Antibody Fv design against a cupin domain-containing protein

The target is a cupin domain-containing protein from Dongia sp.

Target sequence: MGVKLIRFGSNPPAIETGMPGNVISGNPSTKLQNYYTDQTGQFFAGIWESAPGKWQVSYGEEEFCAILAGKAVLTNVEGVAETFQKGDAFVIPKGFTGSWETIEAVKKWYVIFEPKV

Starting Fv, numbered sequentially along each chain: VH: DVQLQESGPSLVKPSQTLSLTCSVTGDSVLRGRRSWIRKFPGNRLEYMGFVALKDIIYYNPSLKSRISITRDTSKNQYYLDLNSVTTEDTATYYCANLERGYWGQGTLVTVSA VL: DIVLTQSPATLSVTPGNSVSLSCRASQSVSNKLHWYQQKSHESPRLLIKYASTLISGIPSRFSGSGSGTDFTLSINSVETEDFGMYFCQQSQESIYTFGGGTKLEIK

The structures and binding effects below, however plausible, are computed rather than measured.

1. Heavy D55->T, heavy I57->L and light S94->R alter a residue skimming target M19 to G21, a backbone partner of target M19 and a serine grazing target T17, respectively. Computed binding goes down sharply from the starting design, which remains the reference, the best design so far. Heavy T55 meets target P20 and light R94 hydrogen-bonds to target T17, but the M19 backbone bond disappears and heavy K54 loses contacts, suggesting a displaced CDR-H2.

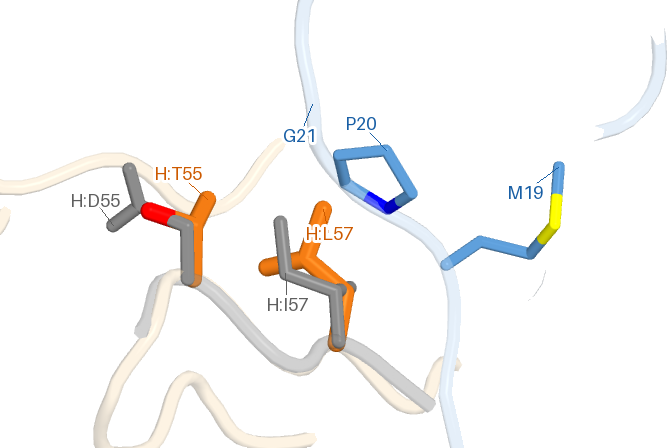
Heavy I57->L and D55->T beside target M19, P20 and G21, with old side chains gray, new ones orange and target residues blue. The close-ups each come from a single predicted structure, whose polar contacts are dashed; the description keeps to bonds found in a majority of the models.

2. This variant combines heavy S28->N, L30->Y and I56->S. The serine hydrogen-bonds to target E114, the leucine rests on target F44, E61 and E114, and the isoleucine spans target E16, T17 and T30 to L32. The modelled interface deteriorates. Heavy N28 and Y30 add contacts, but heavy S56 hardly reaches the target and the neighboring backbone bond to target M19 breaks. Lost nonpolar packing may outweigh the gains.

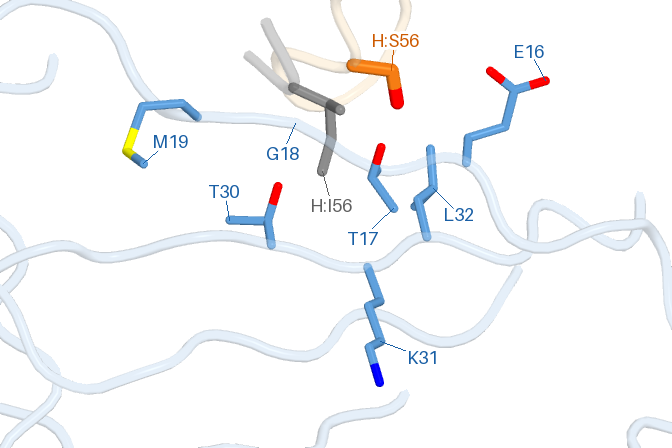
Heavy I56->S with target E16, T17, T30 and L32.

3. Heavy L30->P replaces the leucine on target F44, E61 and E114, while heavy R33->N replaces a salt-bridge partner of target E16. The pair is predicted to destabilize the complex severely. No reliable bound arrangement emerges, so explanations are tentative: proline may distort CDR-H1, and asparagine cannot balance the glutamate's charge.

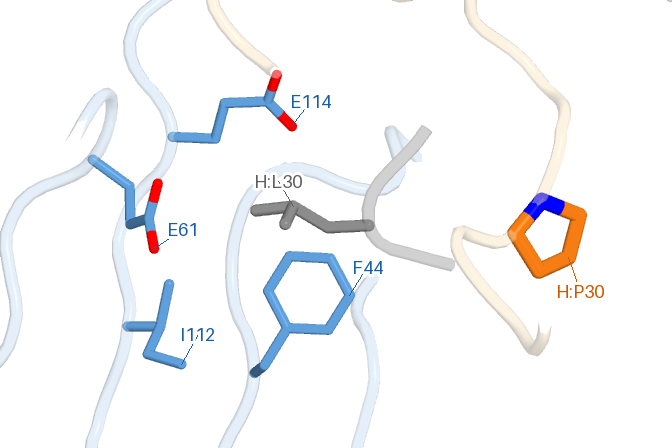
Heavy L30->P, overlaid on the reference pose, with target F44, E61, I112 and E114.

4. The swaps are heavy K54->L and light V29->I. The lysine lies among target L32, W48 and I112, hydrogen-bonding to target Y59 and pairing with target E63 near the like-charged target K108; the valine has no stable contact. The variant comes out ahead in the prediction and becomes the reference. Heavy L54 gives up the polar bonds and nestles against target W48, Y110 and I112, while light I29 stays off the interface. This largely hydrophobic pocket probably prefers an uncharged occupant, although neither swap is tested alone.

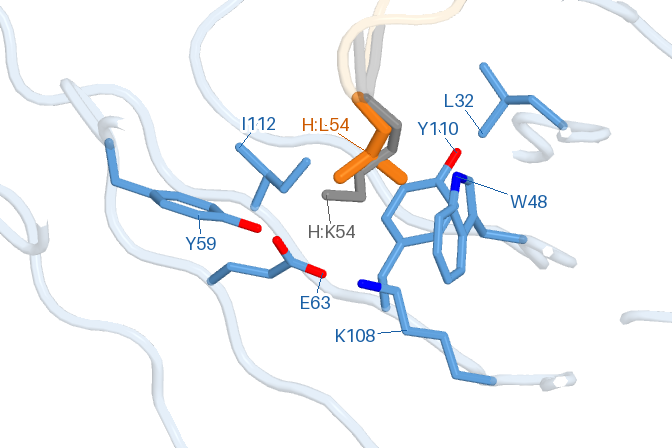
Heavy K54->L among target W48, Y59, E63, K108, Y110 and I112.

5. Heavy F50->Y, I56->Y and Y58->T all fall in CDR-H2. The phenylalanine touches target E16, the isoleucine covers target E16, T17, T30 and L32, and the tyrosine brushes target T17 and G18. Computed binding drops steeply, and the Fv cannot be placed with confidence. A ring at heavy 56 may be too bulky for these target strands, though no contacts are available to confirm it.

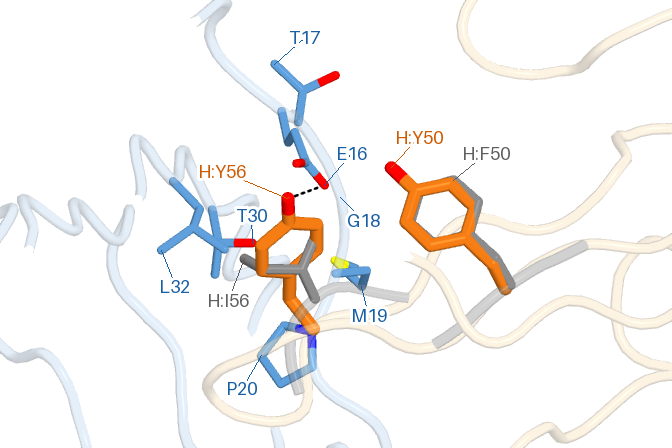
Heavy I56->Y and F50->Y near target E16, T17, T30 and L32.

6. Heavy A52->K lengthens a residue just reaching target E16, and heavy L54->Y enlarges the one against target W48, Y110 and I112. Together they are predicted to diminish binding greatly. The new contacts look attractive: heavy K52 forms a salt bridge with target E16, and heavy Y54 hydrogen-bonds to target E63 and K108. However, heavy R33 and I56 lose some packing, so crowding or the burial of polar groups may cost more than these bonds return.

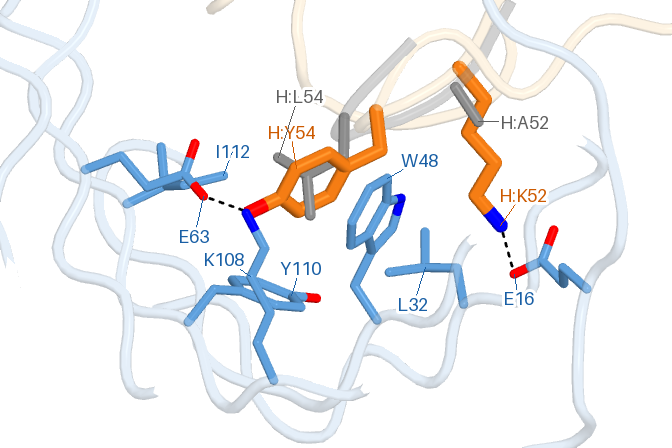
Heavy L54->Y and A52->K with target E16, W48, E63 and K108.

7. Heavy S28->K, R31->N and L53->M change a serine bonded to target G41 and E114, an arginine lying on target T37, and a leucine covering target L32, N34, F44, Y110 and I112. The variant falls far behind in the prediction. Its placement is uncertain and the cause unresolved, though it could disturb both the polar contacts of CDR-H1 and the hydrophobic center.

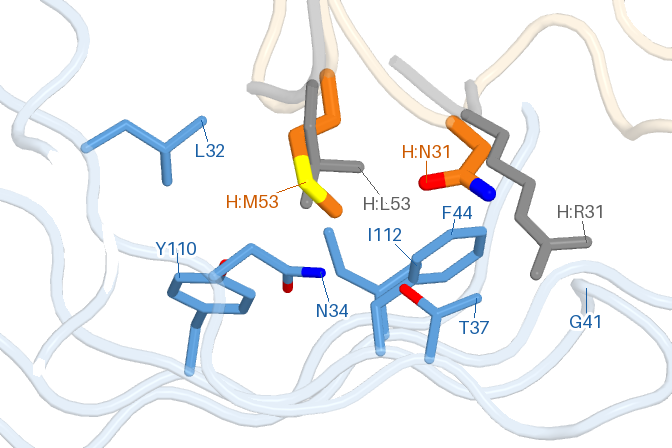
Heavy L53->M and R31->N with target L32, T37, F44, Y110 and I112.

8. Next come heavy R33->K at the salt bridge to target E16, heavy L54->D in the pocket of target W48, Y110 and I112, and heavy D55->N at a glancing contact with target M19 to G21. The modelled interface deteriorates badly. Heavy K33 keeps the bridge and heavy N55 stays peripheral. Heavy D54 pairs with target K108 but sits near target E63 and leaves target Y110 and I112, so repulsion and lost packing are likely contributors.

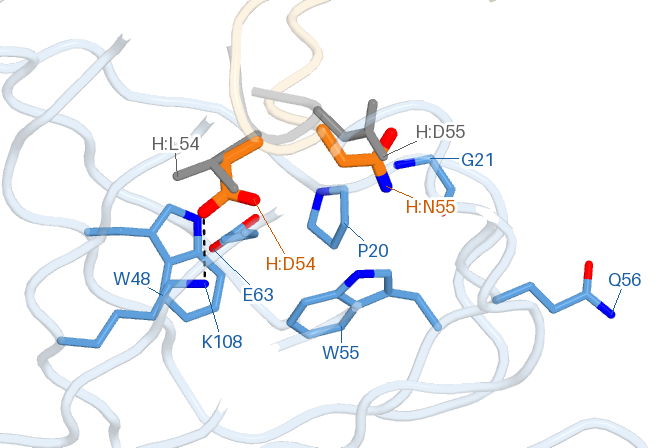
Heavy L54->D and D55->N with target P20, W48, E63 and K108.

9. Heavy R33->K now accompanies heavy R34->K and Y58->G. Heavy R33 pairs with target E16, heavy R34 has no lasting contact, and heavy Y58 skims target T17 and G18. These swaps are predicted to stabilize the complex, and all enter the reference. Heavy K33 preserves the salt bridge, heavy K34 and G58 make no steady contact, and light S94 gains hydrogen bonds to target E16 and the T17 backbone. The benefit may be indirect, with smaller side chains letting the light chain settle against this strand.

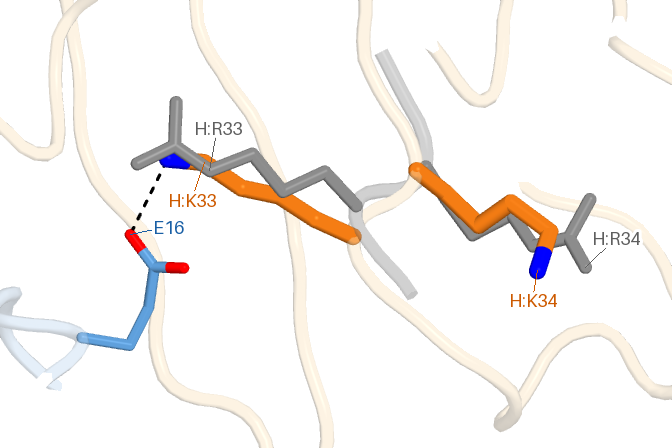
Heavy R33->K and R34->K with target E16.

10. Heavy L53->N and L54->E replace the leucines covering target F44, W48, Y110 and I112, while light S94->D replaces the serine bonded to target E16 and T17. Computed binding goes down by a wide margin, leaving no dependable model of the complex. Polar groups probably suit the hydrophobic patch poorly, and the new acids could repel target E63 and E16.

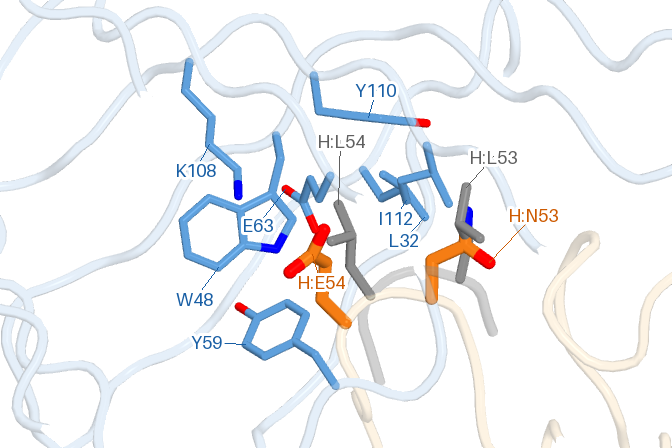
Heavy L54->E and L53->N with target W48, E63, Y110 and I112.

11. This variant carries heavy I56->V, heavy G101->N and light I95->V. Of these, only heavy I56 consistently touches the target, at G18 and T30 to L32. The combination is predicted to boost binding and is kept as the reference. Heavy V56 shifts onto target E16 and T17, heavy L53 regains target L32, and heavy F50 loses its packing against target E16. Valine may fit more comfortably, but the other swaps, still out of contact, could act through loop shape.

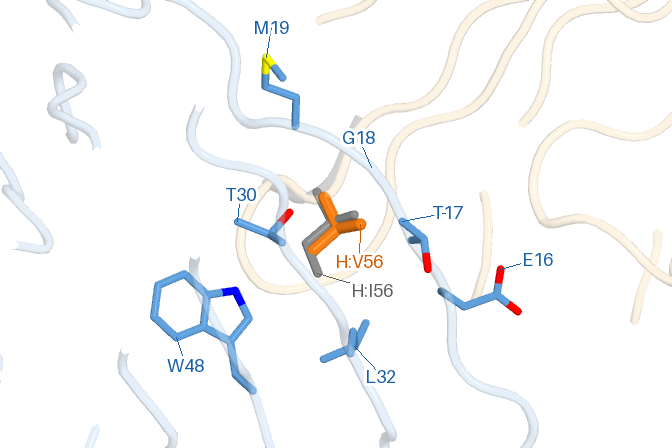
Heavy I56->V beside target E16, T17, G18, T30 and L32.

12. Heavy L53->F and L54->E alter the pair resting on target L32, F44, W48, Y110 and I112, and light S94->G removes a hydroxyl from the contact with target E16 and T17. The variant comes out far behind in the prediction. Heavy F53 retains its patch, and heavy E54 bridges to target K108 but lies close to target E63; light G94 loses the hydrogen bonds. Burying an acid beside another acid plausibly adds to that loss.

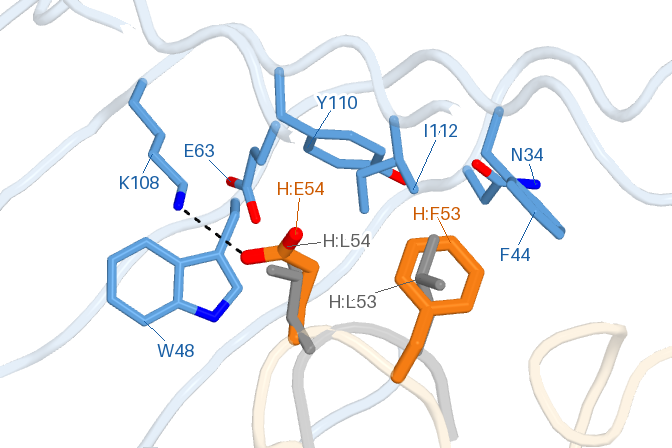
Heavy L54->E and L53->F among target F44, W48, E63 and K108.

13. The swaps are heavy S28->D, heavy R31->S and light S94->T. Heavy S28 hydrogen-bonds to target E114, heavy R31 lies across target T37 and F44 while bonding to the target backbone at D38 and Q39, and light S94 holds target E16 and T17. The set is predicted to destabilize the complex strongly. Light T94 keeps the serine's contacts, so suspicion falls on CDR-H1: heavy S31 loses the backbone bonds, and heavy D28 faces the like charge of target E114 despite pairing with target K116.

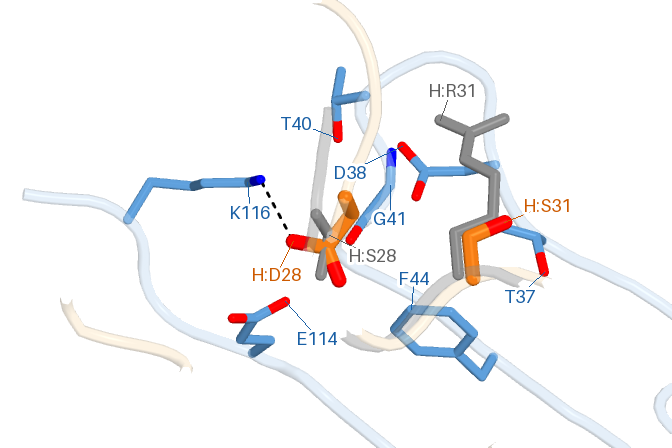
Heavy S28->D and R31->S with target T37, D38, F44, E114 and K116.

14. Heavy L54->V shortens the residue against target W48, Y110 and I112, and heavy I57->Q changes the backbone partner of target M19. Computed binding goes down. Heavy Q57 keeps that bond and adds target P20, while heavy V54 gains target L32 and a backbone hydrogen bond to target W48 but loses target I112. Valine may underfill the pocket, though the contacts, mostly gains, do not clearly explain the result.

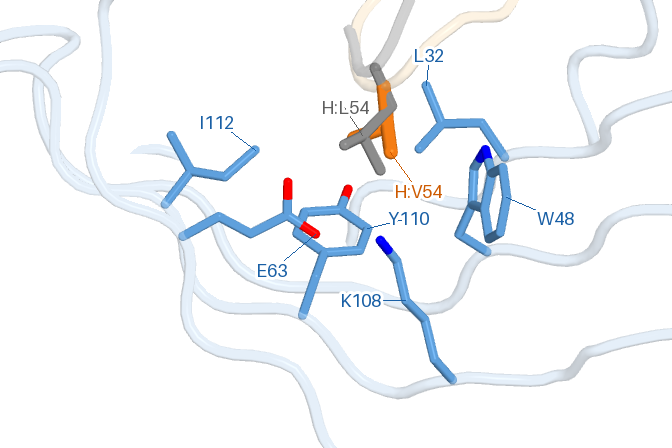
Heavy L54->V with target L32, W48, Y110 and I112.

15. Heavy F50->I and D55->L change residues in faint contact with target T17 and with target M19 and P20, respectively, while heavy L53->D replaces the leucine on target L32, F44, Y110 and I112. The modelled interface deteriorates drastically, with no trustworthy binding geometry. A carboxylate on the hydrophobic patch is a plausible cause, but the swaps cannot be separated.

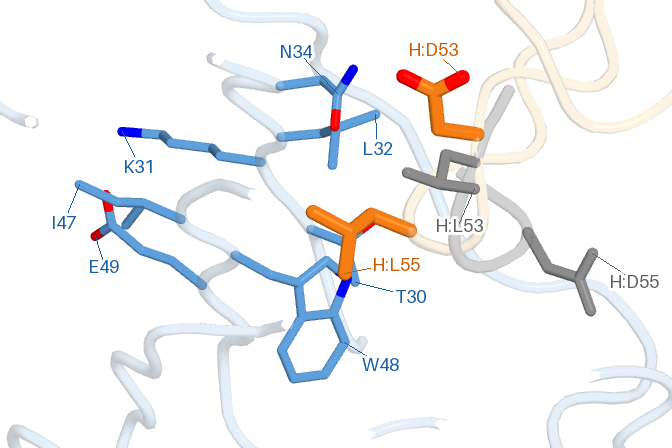
Heavy D55->L and L53->D, overlaid on the reference pose, with target T30, L32, N34 and W48.

16. Heavy V56->F and light S94->Y put rings in place of small residues that meet target E16 and T17, the valine through packing and the serine also through hydrogen bonds. They are predicted to diminish binding substantially. The Fv finds no well-defined position, perhaps because this strand leaves too little room for aromatic side chains.

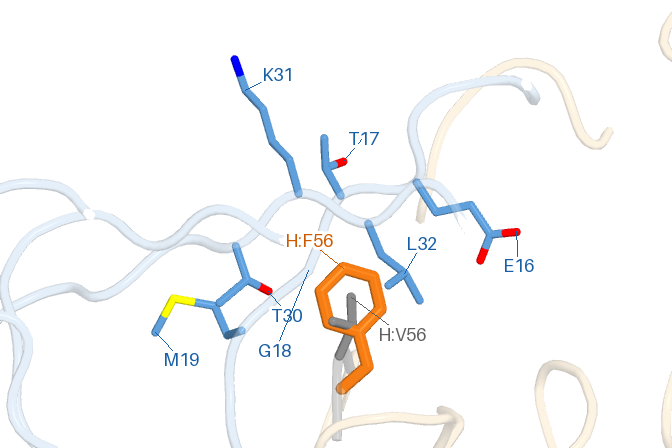
Heavy V56->F near target E16, T17, T30 and L32.

The best design overall is variant 11, far ahead of the start in the prediction. It carries heavy R33->K, R34->K, K54->L, I56->V, Y58->G and G101->N, with light V29->I and I95->V.

Final sequence: VH: DVQLQESGPSLVKPSQTLSLTCSVTGDSVLRGKKSWIRKFPGNRLEYMGFVALLDVIGYNPSLKSRISITRDTSKNQYYLDLNSVTTEDTATYYCANLERNYWGQGTLVTVSA VL: DIVLTQSPATLSVTPGNSVSLSCRASQSISNKLHWYQQKSHESPRLLIKYASTLISGIPSRFSGSGSGTDFTLSINSVETEDFGMYFCQQSQESVYTFGGGTKLEIK

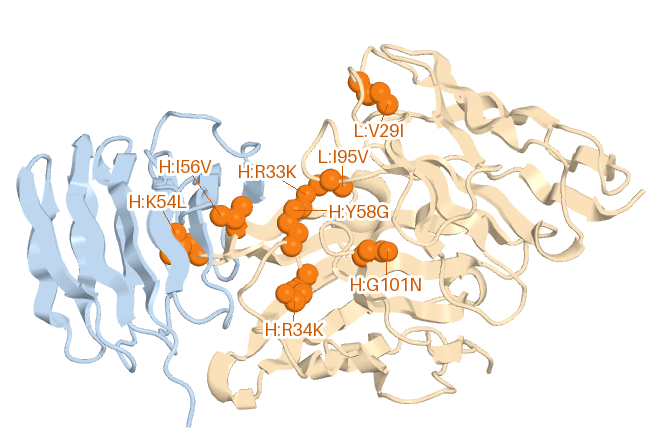
The final complex, with the target pale blue, the binder pale orange and side chains that differ from the start as orange spheres.

The predictions favor a hydrophobic center of leucines at heavy 53 and 54, covering target L32, F44, W48, Y110 and I112, with heavy L30 alongside on target F44. Along target E16 to M19, they favor a positive charge at heavy 33, a compact aliphatic residue at heavy 56, an intact backbone bond from heavy 57 and a small hydroxyl side chain at light 94. Heavy S28 and R31 supply hydrogen bonds to target E114 and to the target backbone at D38 and Q39.

Because the swaps always come in groups, these preferences are inferences. The predictions argue against polar residues at heavy 53, aromatic rings at heavy 56, a shortened heavy 31, and charge at heavy 54, where target E63 and K108 confront either sign with a like charge. Extra salt bridges or hydrogen bonds do not by themselves ensure better computed binding.